Q: The target is an ATPase from Synergistaceae bacterium, possibly a single domain of it: MPENRAEMSPERVGENDREALEAFKRAIRQEYERKLEDLRETYEQEFSALVAARRMEVERKVLEILQKQRDEFNATLALDAQNAQREFRARIFDAIEEILARVEAEVAHRLESLRKKPELYGPVLNALVQEALDVLAAPGAVVRVKTGEGDLVAKDPRIVRIEETPELGWGGAVLIEAEKGTPLVDNSLQTRWERYRPILVERLSGRLAFLVDHVQQPLSELRVS

The starting binder is: FMEQLRSAFEETVKETKDLDPDEETIRKLDELTKEFNEKYDEFMRIADAGGEGDPAGRRRMKELEAELIGIYIEAVITYLTVLAIRYPLGKDS

Modelled complex:
Amino acid sequence: MPENRAEMSPERVGENDREALEAFKRAIRQEYERKLEDLRETYEQEFSALVAARRMEVERKVLEILQKQRDEFNATLALDAQNAQREFRARIFDAIEEILARVEAEVAHRLESLRKKPELYGPVLNALVQEALDVLAAPGAVVRVKTGEGDLVAKDPRIVRIEETPELGWGGAVLIEAEKGTPLVDNSLQTRWERYRPILVERLSGRLAFLVDHVQQPLSELRVS
Amino acid sequence: FMEQLRSAFEETVKETKDLDPDEETIRKLDELTKEFNEKYDEFMRIADAGGEGDPAGRRRMKELEAELIGIYIEAVITYLTVLAIRYPLGKDS
């Protein structure tokens, strides 16, 4: 009688791989078991002492070869995986730096546009100056602002004079104690950006994490800019 | 994955708009959203038609995936820009 299991066995191309692998495993096991039984029957009667010595030597050599093959394969896989991870991380780092460079450029551009509108920038600049005056905690301060922005600074008894400098390219203010030139409070907008940059790195990394988990392929297929 | 990408994009756009950005930023986000939806819809049409079984279909779907990821990154850049400009100005973010 034919076996009913065959009725369920017509595997499509995609599903045959699983069934073919299990059938292969069963066939290999059965053949080895048959060979061991034949060896036992052949040698039992005639060569007990010689067979024992030769069997141990053959088994040791076979195990040594298999272990060496396994060790070499595993070492190769480990090295390849390590190299792939190193390359992937370097490409992610480059992508993060490129994204942040674009954010920096956009922020600088928007701050420049804001500074061209004194009615909007004036309150911002004065908030930065007041914050810095509170931190400086000195009776006399020199307020340094970007060239052309000195008239925006509101009067305050703690301000001895206002200096303008081209070095504050992003704007904001740097305050210095008038008599000693120290202490100094740097409340320039670029310094505030640089202090915030690590927070942006963390936020960006978090938003990219699911992309990293998904992308198993070279990062060159991800266009970040 | 594609649903996760869409959800992340929509969340990023929403979070950026919740920061009350200027009109230029809102217009940029609206343009990104339109482009995202158009390419997302094309991706889904090819997938629904069984296009992954066709080499040309698989190539186009992979191109669309890369483009959608790019649009998401532009939204993230926009989000980070809006967030970062609030911080130097001394405002809560």
């Amino acid at each position: 009688m034919p076996e009913n299991r065959a009725e369920m066995s017509p595997e499509r191309v995609g599903e045959n791989d699983r069934e073919a692998l299990e059938a292969f495993k069963r066939a290999i096991r059965q053949e080895y078991e048959r060979k061991l039984e034949d060896l036992r029957e052949t040698y039992e009667q005639e060569f007990s002492a010689l067979v024992a010595a030769r069997r141990m030597e053959v088994e040791r050599k076979v195990l040594e070869i298999l272990q060496k093959q396994r060790d070499e394969f595993n070492a190769t896989l480990a090295l390849d995986a390590q190299n792939a991870q190193r390359e992937f991380r370097a490409r992610i780092f480059d992508a993060i730096e490129e994204i942040l460079a674009r954010v920096e450029a956009e922020v600088a551009h928007r701050l420049e546009s804001l500074r061209k509108k004194p009615e909007l920038y004036g309150p911002v600049l004065n908030a930065l100056v007041q914050e810095a005056l509170d931190v400086l905690a000195a009776p006399g301060a020199v307020v340094r602002v970007k060239t052309g922005e000195g008239d925006l600074v509101a009067k305050d008894p703690r301000i001895v004079r206002i200096e303008e400098t081209p070095e504050l390219g992003w704007g904001g203010a740097v305050l210095i104690e008038a008599e000693k030139g120290t202490p100094l409070v740097d409340n320039s907008l670029q310094t505030r950006w640089e202090r915030y940059r690590p927070i942006l790195v963390e936020r960006l990394s978090g938003r990219l994490a699911f992309l990293v988990d998904h992308v198993q392929q070279p990062l060159s297929e991800l266009r970040v800019s | 994955f594609m649903e996760q990408l869409r959800s992340a994009f929509e969340e990023t756009v929403k979070e950026t708009k919740d920061l009350d950005p200027d009109e230029e930023t809102i217009r940029k986000l609206d343009e990104l959203t339109k482009e995202f939806n158009e390419k997302y819809d094309e991706f889904m049409r090819i997938a629904d038609a069984g296009g992954e079984g066709d080499p040309a279909g698989r190539r186009r779907m992979k191109e669309l995936e890369a483009e959608l990821i790019g649009i998401y990154i532009e939204a993230v850049i926009t989000y980070l820009t809006v967030l970062a400009i609030r911080y130097p100005l001394g405002k809560d973010s």

A: All structures and effects here are computed predictions, with nothing measured in a lab.

Q: The first candidate is F1→Y. The binder's F1 lies in a loop against the target's F210, L211 and H214. Would ordering it give me a better binder than I have now?

A: No, the prediction is an equivalent binder, so the starting design remains the baseline. Tyrosine keeps F210 and H214 but loses L211. Its ring probably does much the same job as phenylalanine's.

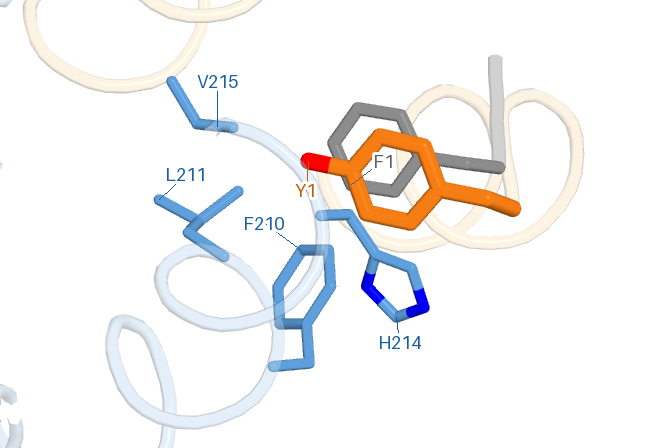
F1→Y beside the target's F210, L211, H214 and V215, with the old side chain gray, the new one orange and target residues blue. Only one of the repeated predictions is pictured each time, with dashes for its possible hydrogen bonds; the discussion ignores those that don't recur across predictions.

Q: Take E11→R with Y79→W. The binder's E11, in helix 1, has no steady target contact, while Y79, in helix 3, hydrogen-bonds to the target's R203 and rests on R207. Does this variant hold on more tightly?

A: Seemingly yes, by the prediction, and both changes enter the baseline. R11 makes no steady contact either. W79 gives up the hydrogen bond and lies against both arginines, which may suit its broad ring. Nearby, the binder's I85 gains the target's V107, while V76, I77 and L80 each lose a contact. Neither change can be credited alone.

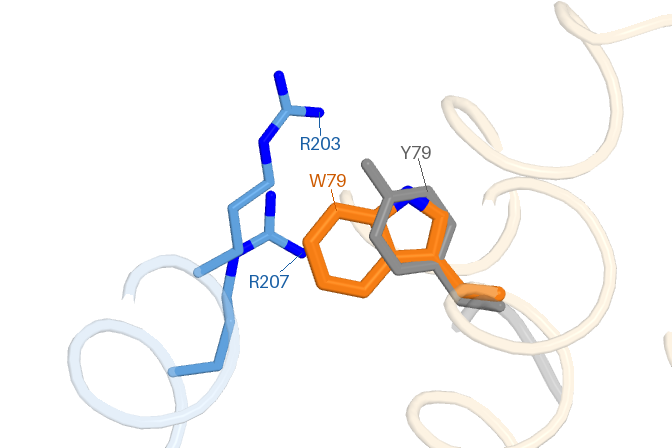
Y79→W with the target's R203 and R207.

Q: The binder's L5, in helix 1, touches the target's F210. What happens to binding with L5→Y?

A: It is predicted to go down, so L5 stays. Tyrosine reaches both F210 and L211, but the binder's F1 loses those two residues and Q4 loses F210. The ring seems to displace its neighbours, though that may not explain the drop.

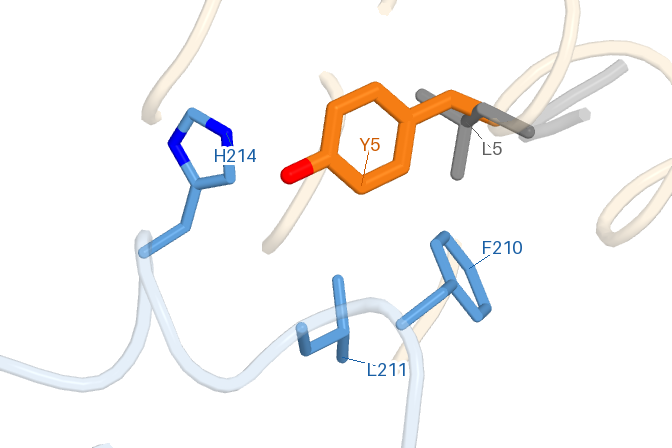
L5→Y near the target's F210, L211 and H214.

Q: In the binder's helix 3, V76 grazes the target's L204, and I85 sits against V107 and R110. Is binding gained or reduced with V76→P and I85→R?

A: Greatly reduced in the prediction, and both are dropped. No reliable bound arrangement emerges, so there are no new contacts to read. Proline could disrupt the helix, and arginine would bring positive charge beside a valine and another arginine. Either could be responsible.

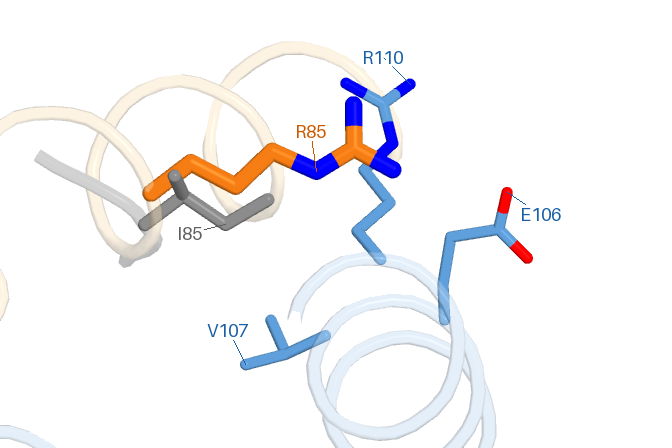
I85→R, with the variant laid onto the earlier design's pose, beside the target's E106, V107 and R110.

Q: Now F1→Y returns alongside L89→M. The binder's F1 touches the target's F210, L211 and H214, and L89, in helix 3, nestles among L111, L114, V124 and L189. Would this be a better binder to order?

A: No, it is predicted to be worse, and the baseline stands. M89 keeps only L114 and V124, Y1 loses F210, and the binder's E65 loses its hydrogen bond and packing with H214. Since F1→Y alone made little difference earlier, suspicion falls on methionine, which may fill this hydrophobic pocket less well than branched leucine.

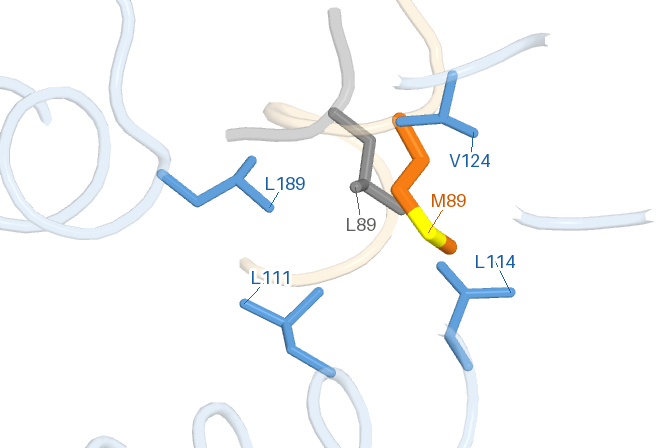
L89→M among the target's L111, L114, V124 and L189.

Q: The binder's E74, in helix 3, forms a salt bridge with the target's R102. Does the E74→P variant grip more tightly?

A: Seemingly not; its modelled grip loosens, so E74 is kept. Proline touches the target's V224 instead, and the binder's A84 and P88 pick up contacts with L200 and R192. These apparently cannot offset losing the charge pair, straining the helix, or both.

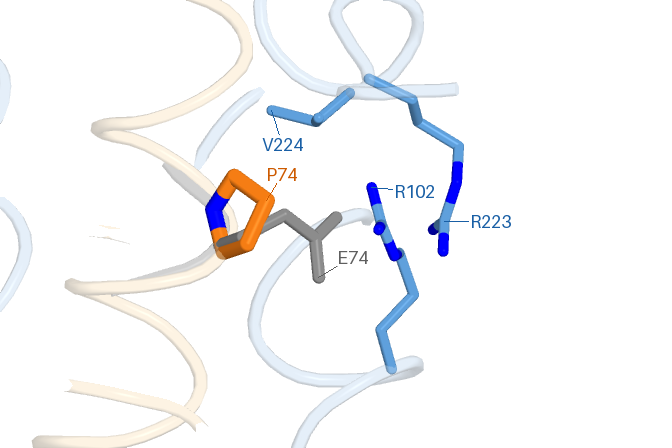
E74→P with the target's R102, R223 and V224.

Q: The binder's L80 lies against the target's V103 and L204, while L83, a turn further along helix 3, only brushes Y196, L200 and R203. What happens to binding with L80→R and L83→R?

A: It is predicted to fall sharply, and neither is kept. The binder has no dependable placement on the target. Two positive charges probably fit poorly on a hydrophobic surface bordered by R203, though their separate effects are unknown.

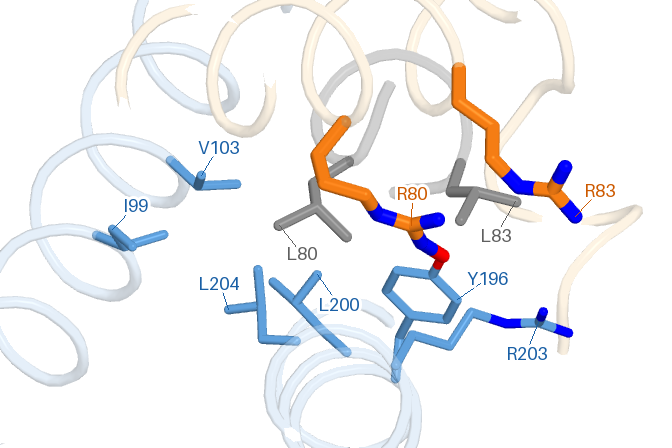
L80→R and L83→R with the target's I99, V103, Y196, L200, R203 and L204.

Q: The binder's L32, in helix 2, has no steady target contact, and I69, in helix 3, meets the target's L211 and L222. Is binding gained or reduced with L32→R and I69→V?

A: Reduced, according to the prediction, so the baseline holds. V69 keeps both partners, R32 comes close to the target's R223, and the binder's I85 loses V107. Repulsion between the arginines is plausible, as is looser packing by the smaller valine.

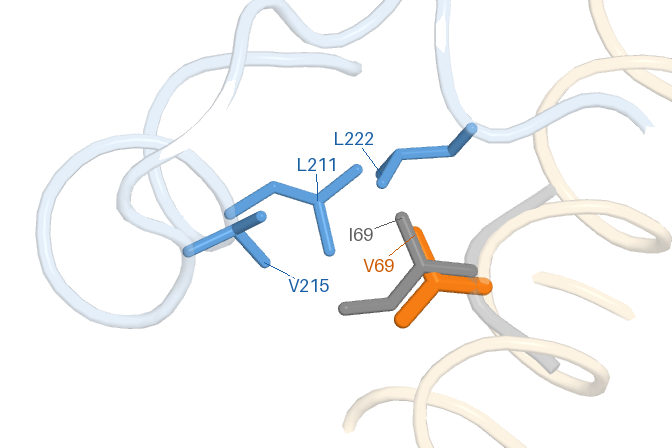
I69→V beside the target's L211, V215 and L222.

Q: The binder's P88, late in helix 3, makes a backbone hydrogen bond to the target's R192. Would ordering P88→L give me a better binder?

A: Yes, a better one is predicted, and L88 joins the baseline. Leucine keeps the backbone bond and adds side-chain contact with R192 and W193. The binder's I77, L80 and A84 also gain the target's I99, L200 and Y196 respectively, although E65 loses packing with H214. Leucine likely covers hydrophobic surface that proline cannot reach, and may let the helix settle more evenly.

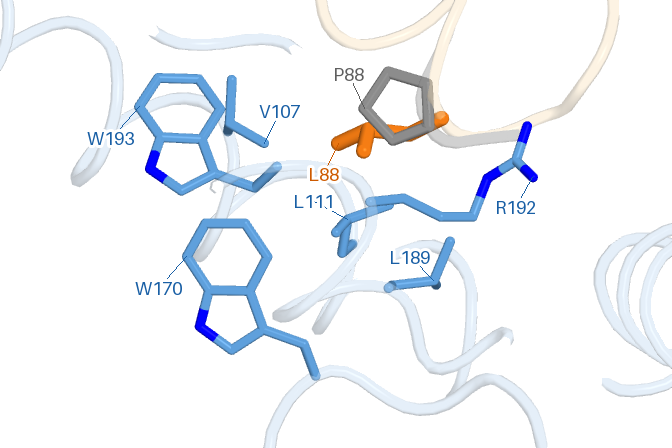
P88→L with the target's V107, L111, W170, L189, R192 and W193.

Q: The binder's E15, in helix 1, has a salt bridge to the target's R207. Does E15→Y hold on more tightly?

A: Seemingly not; the predicted grip stays similar, and E15 remains. Tyrosine rests against R207, and the binder's R11, which sits near that like charge in the baseline, no longer does. Ring packing and less repulsion may make up for the lost bridge.

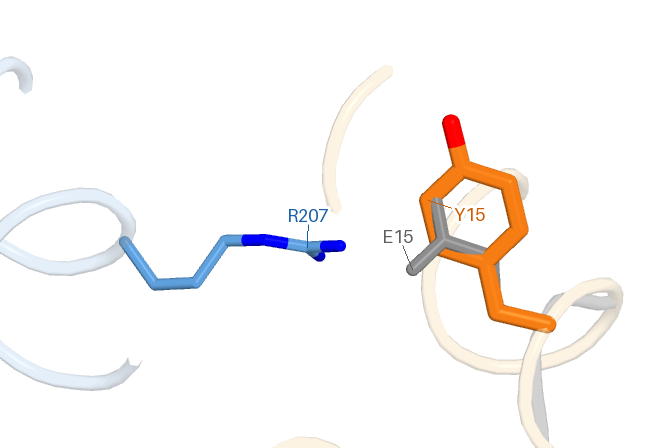
E15→Y next to the target's R207.

Q: The binder's F1 contacts the target's F210, L211 and H214, and W79 covers R203 and R207. What happens to binding with F1→M and W79→Y?

A: It likely stays put, going by the prediction, so neither is adopted. M1 retains only H214, while Y79 hydrogen-bonds to both arginines and still leans on R207. Either ring seems workable at 79, which cautions against crediting tryptophan alone for the earlier gain.

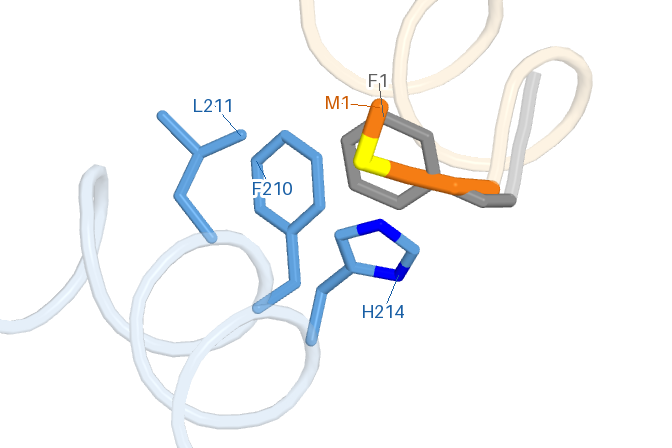
F1→M near the target's F210, L211 and H214.

Q: The binder's T12, in helix 1, hydrogen-bonds to the target's R207. Is binding gained or reduced with T12→A?

A: Neither; it is about unchanged in the prediction, and T12 stays. Alanine cannot make that bond and hardly reaches R207. The bond may be dispensable because the binder has other contacts with this arginine.

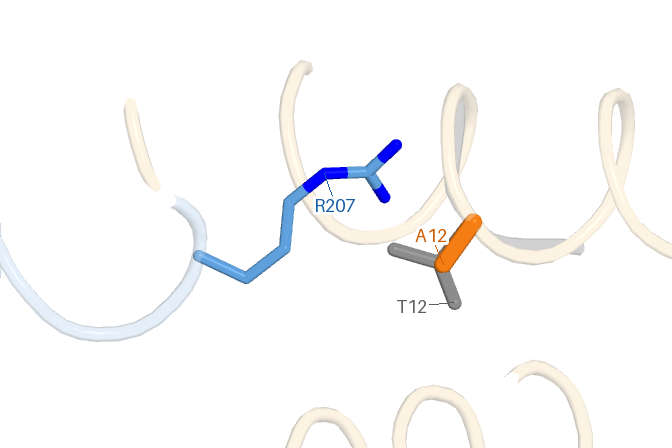
T12→A beside the target's R207.

Q: The binder's A8, also in helix 1, touches the target's F210. Would A8→E be a better binder to order?

A: No, it is expected to be equivalent, and the baseline is unchanged. Glutamate still touches F210 and gains no salt bridge. Its carbon stem presumably supplies the contact while its charge stays exposed to water.

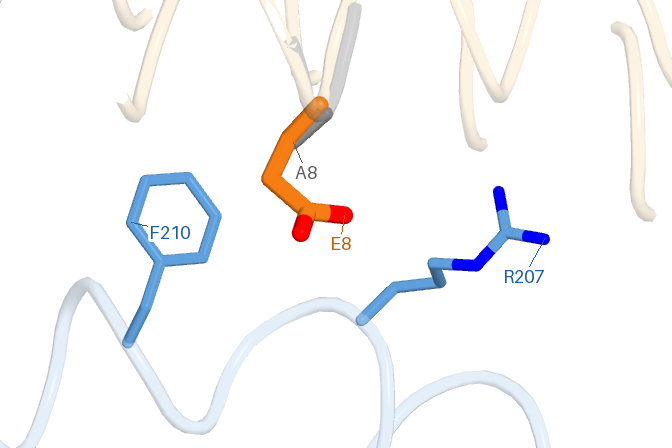
A8→E with the target's R207 and F210.

Q: Consider F1→L with R11→Q. The binder's F1 rests on the target's F210, L211 and H214, and R11 lies near the like-charged R207. Does this variant grip more tightly?

A: Seemingly not; its computed grip is similar, so both are left out. L1 keeps F210 and H214, and Q11 makes only slight contact with R207. Removing the like charge brings no evident benefit in this pairing, and position 1 again looks tolerant.

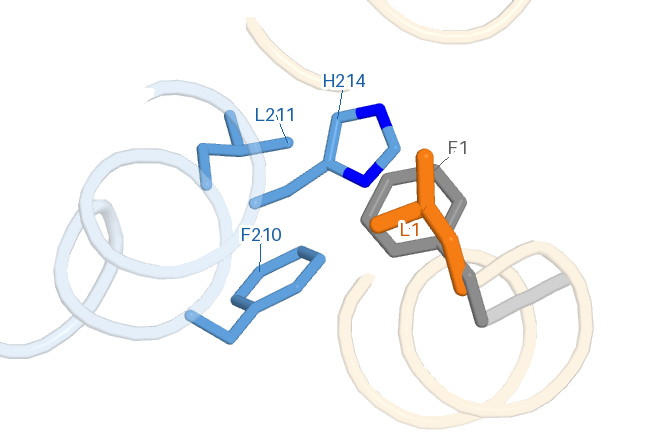
F1→L beside the target's F210, L211 and H214.

Q: The binder's L5 touches the target's F210, and I77, in helix 3, lies against I99, R102 and V103. What happens to binding with L5→W and I77→E?

A: It is predicted to stay about level, and the baseline stands. W5 spans F210, L211 and H214, while the binder's F1 loses the first two and Y72 loses F210. E77 keeps all three partners and adds a salt bridge to R102. Gains and losses may cancel. F1 loses the same contacts as with L5→Y, so that displacement alone does not explain the earlier drop.

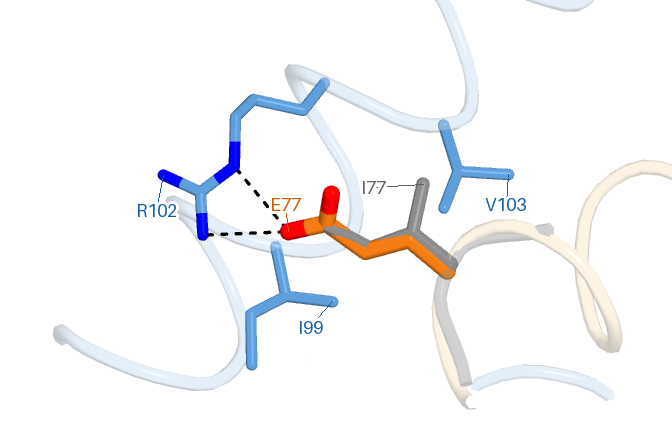
I77→E with the target's I99, R102 and V103.

Q: Which design comes out best overall?

A: The one carrying E11→R, Y79→W and P88→L, which has a confidently modelled interface and is predicted to bind better than the start: FMEQLRSAFERTVKETKDLDPDEETIRKLDELTKEFNEKYDEFMRIADAGGEGDPAGRRRMKELEAELIGIYIEAVITWLTVLAIRYLLGKDS

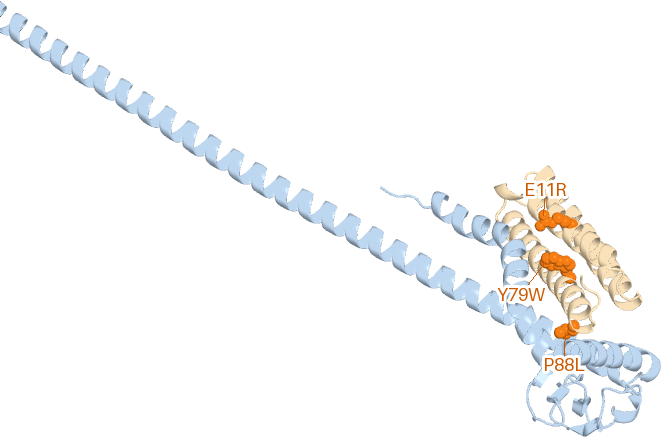
The final complex, with the target pale blue, the binder pale orange and side chains that differ from the start as orange spheres.

Q: What does this target want from a binder?

A: The predictions favor a largely hydrophobic face on the binder's helix 3, laid along the target's helices. Leucine at 88, against the target's R192 and W193, is the clearest single gain. They also favor keeping L80, I85 and L89 on their hydrophobic patches, though the evidence there comes from paired changes. The binder's I69 and Y72 cover the target's L211, but Y72 is never varied.

Beside the target's arginines, the favored side chains are glutamate at binder position 74, facing R102, and an aromatic ring at 79, facing R203 and R207. Binder positions 1, 8, 11, 12 and 15 appear more forgiving, and 77 may accept glutamate.

The predictions argue against tyrosine at 5, proline at 74 or 88, and probably methionine at 89. They also disfavor L32→R with I69→V, and above all the pairs that put proline or arginine into the hydrophobic face at 76 and 85, or 80 and 83.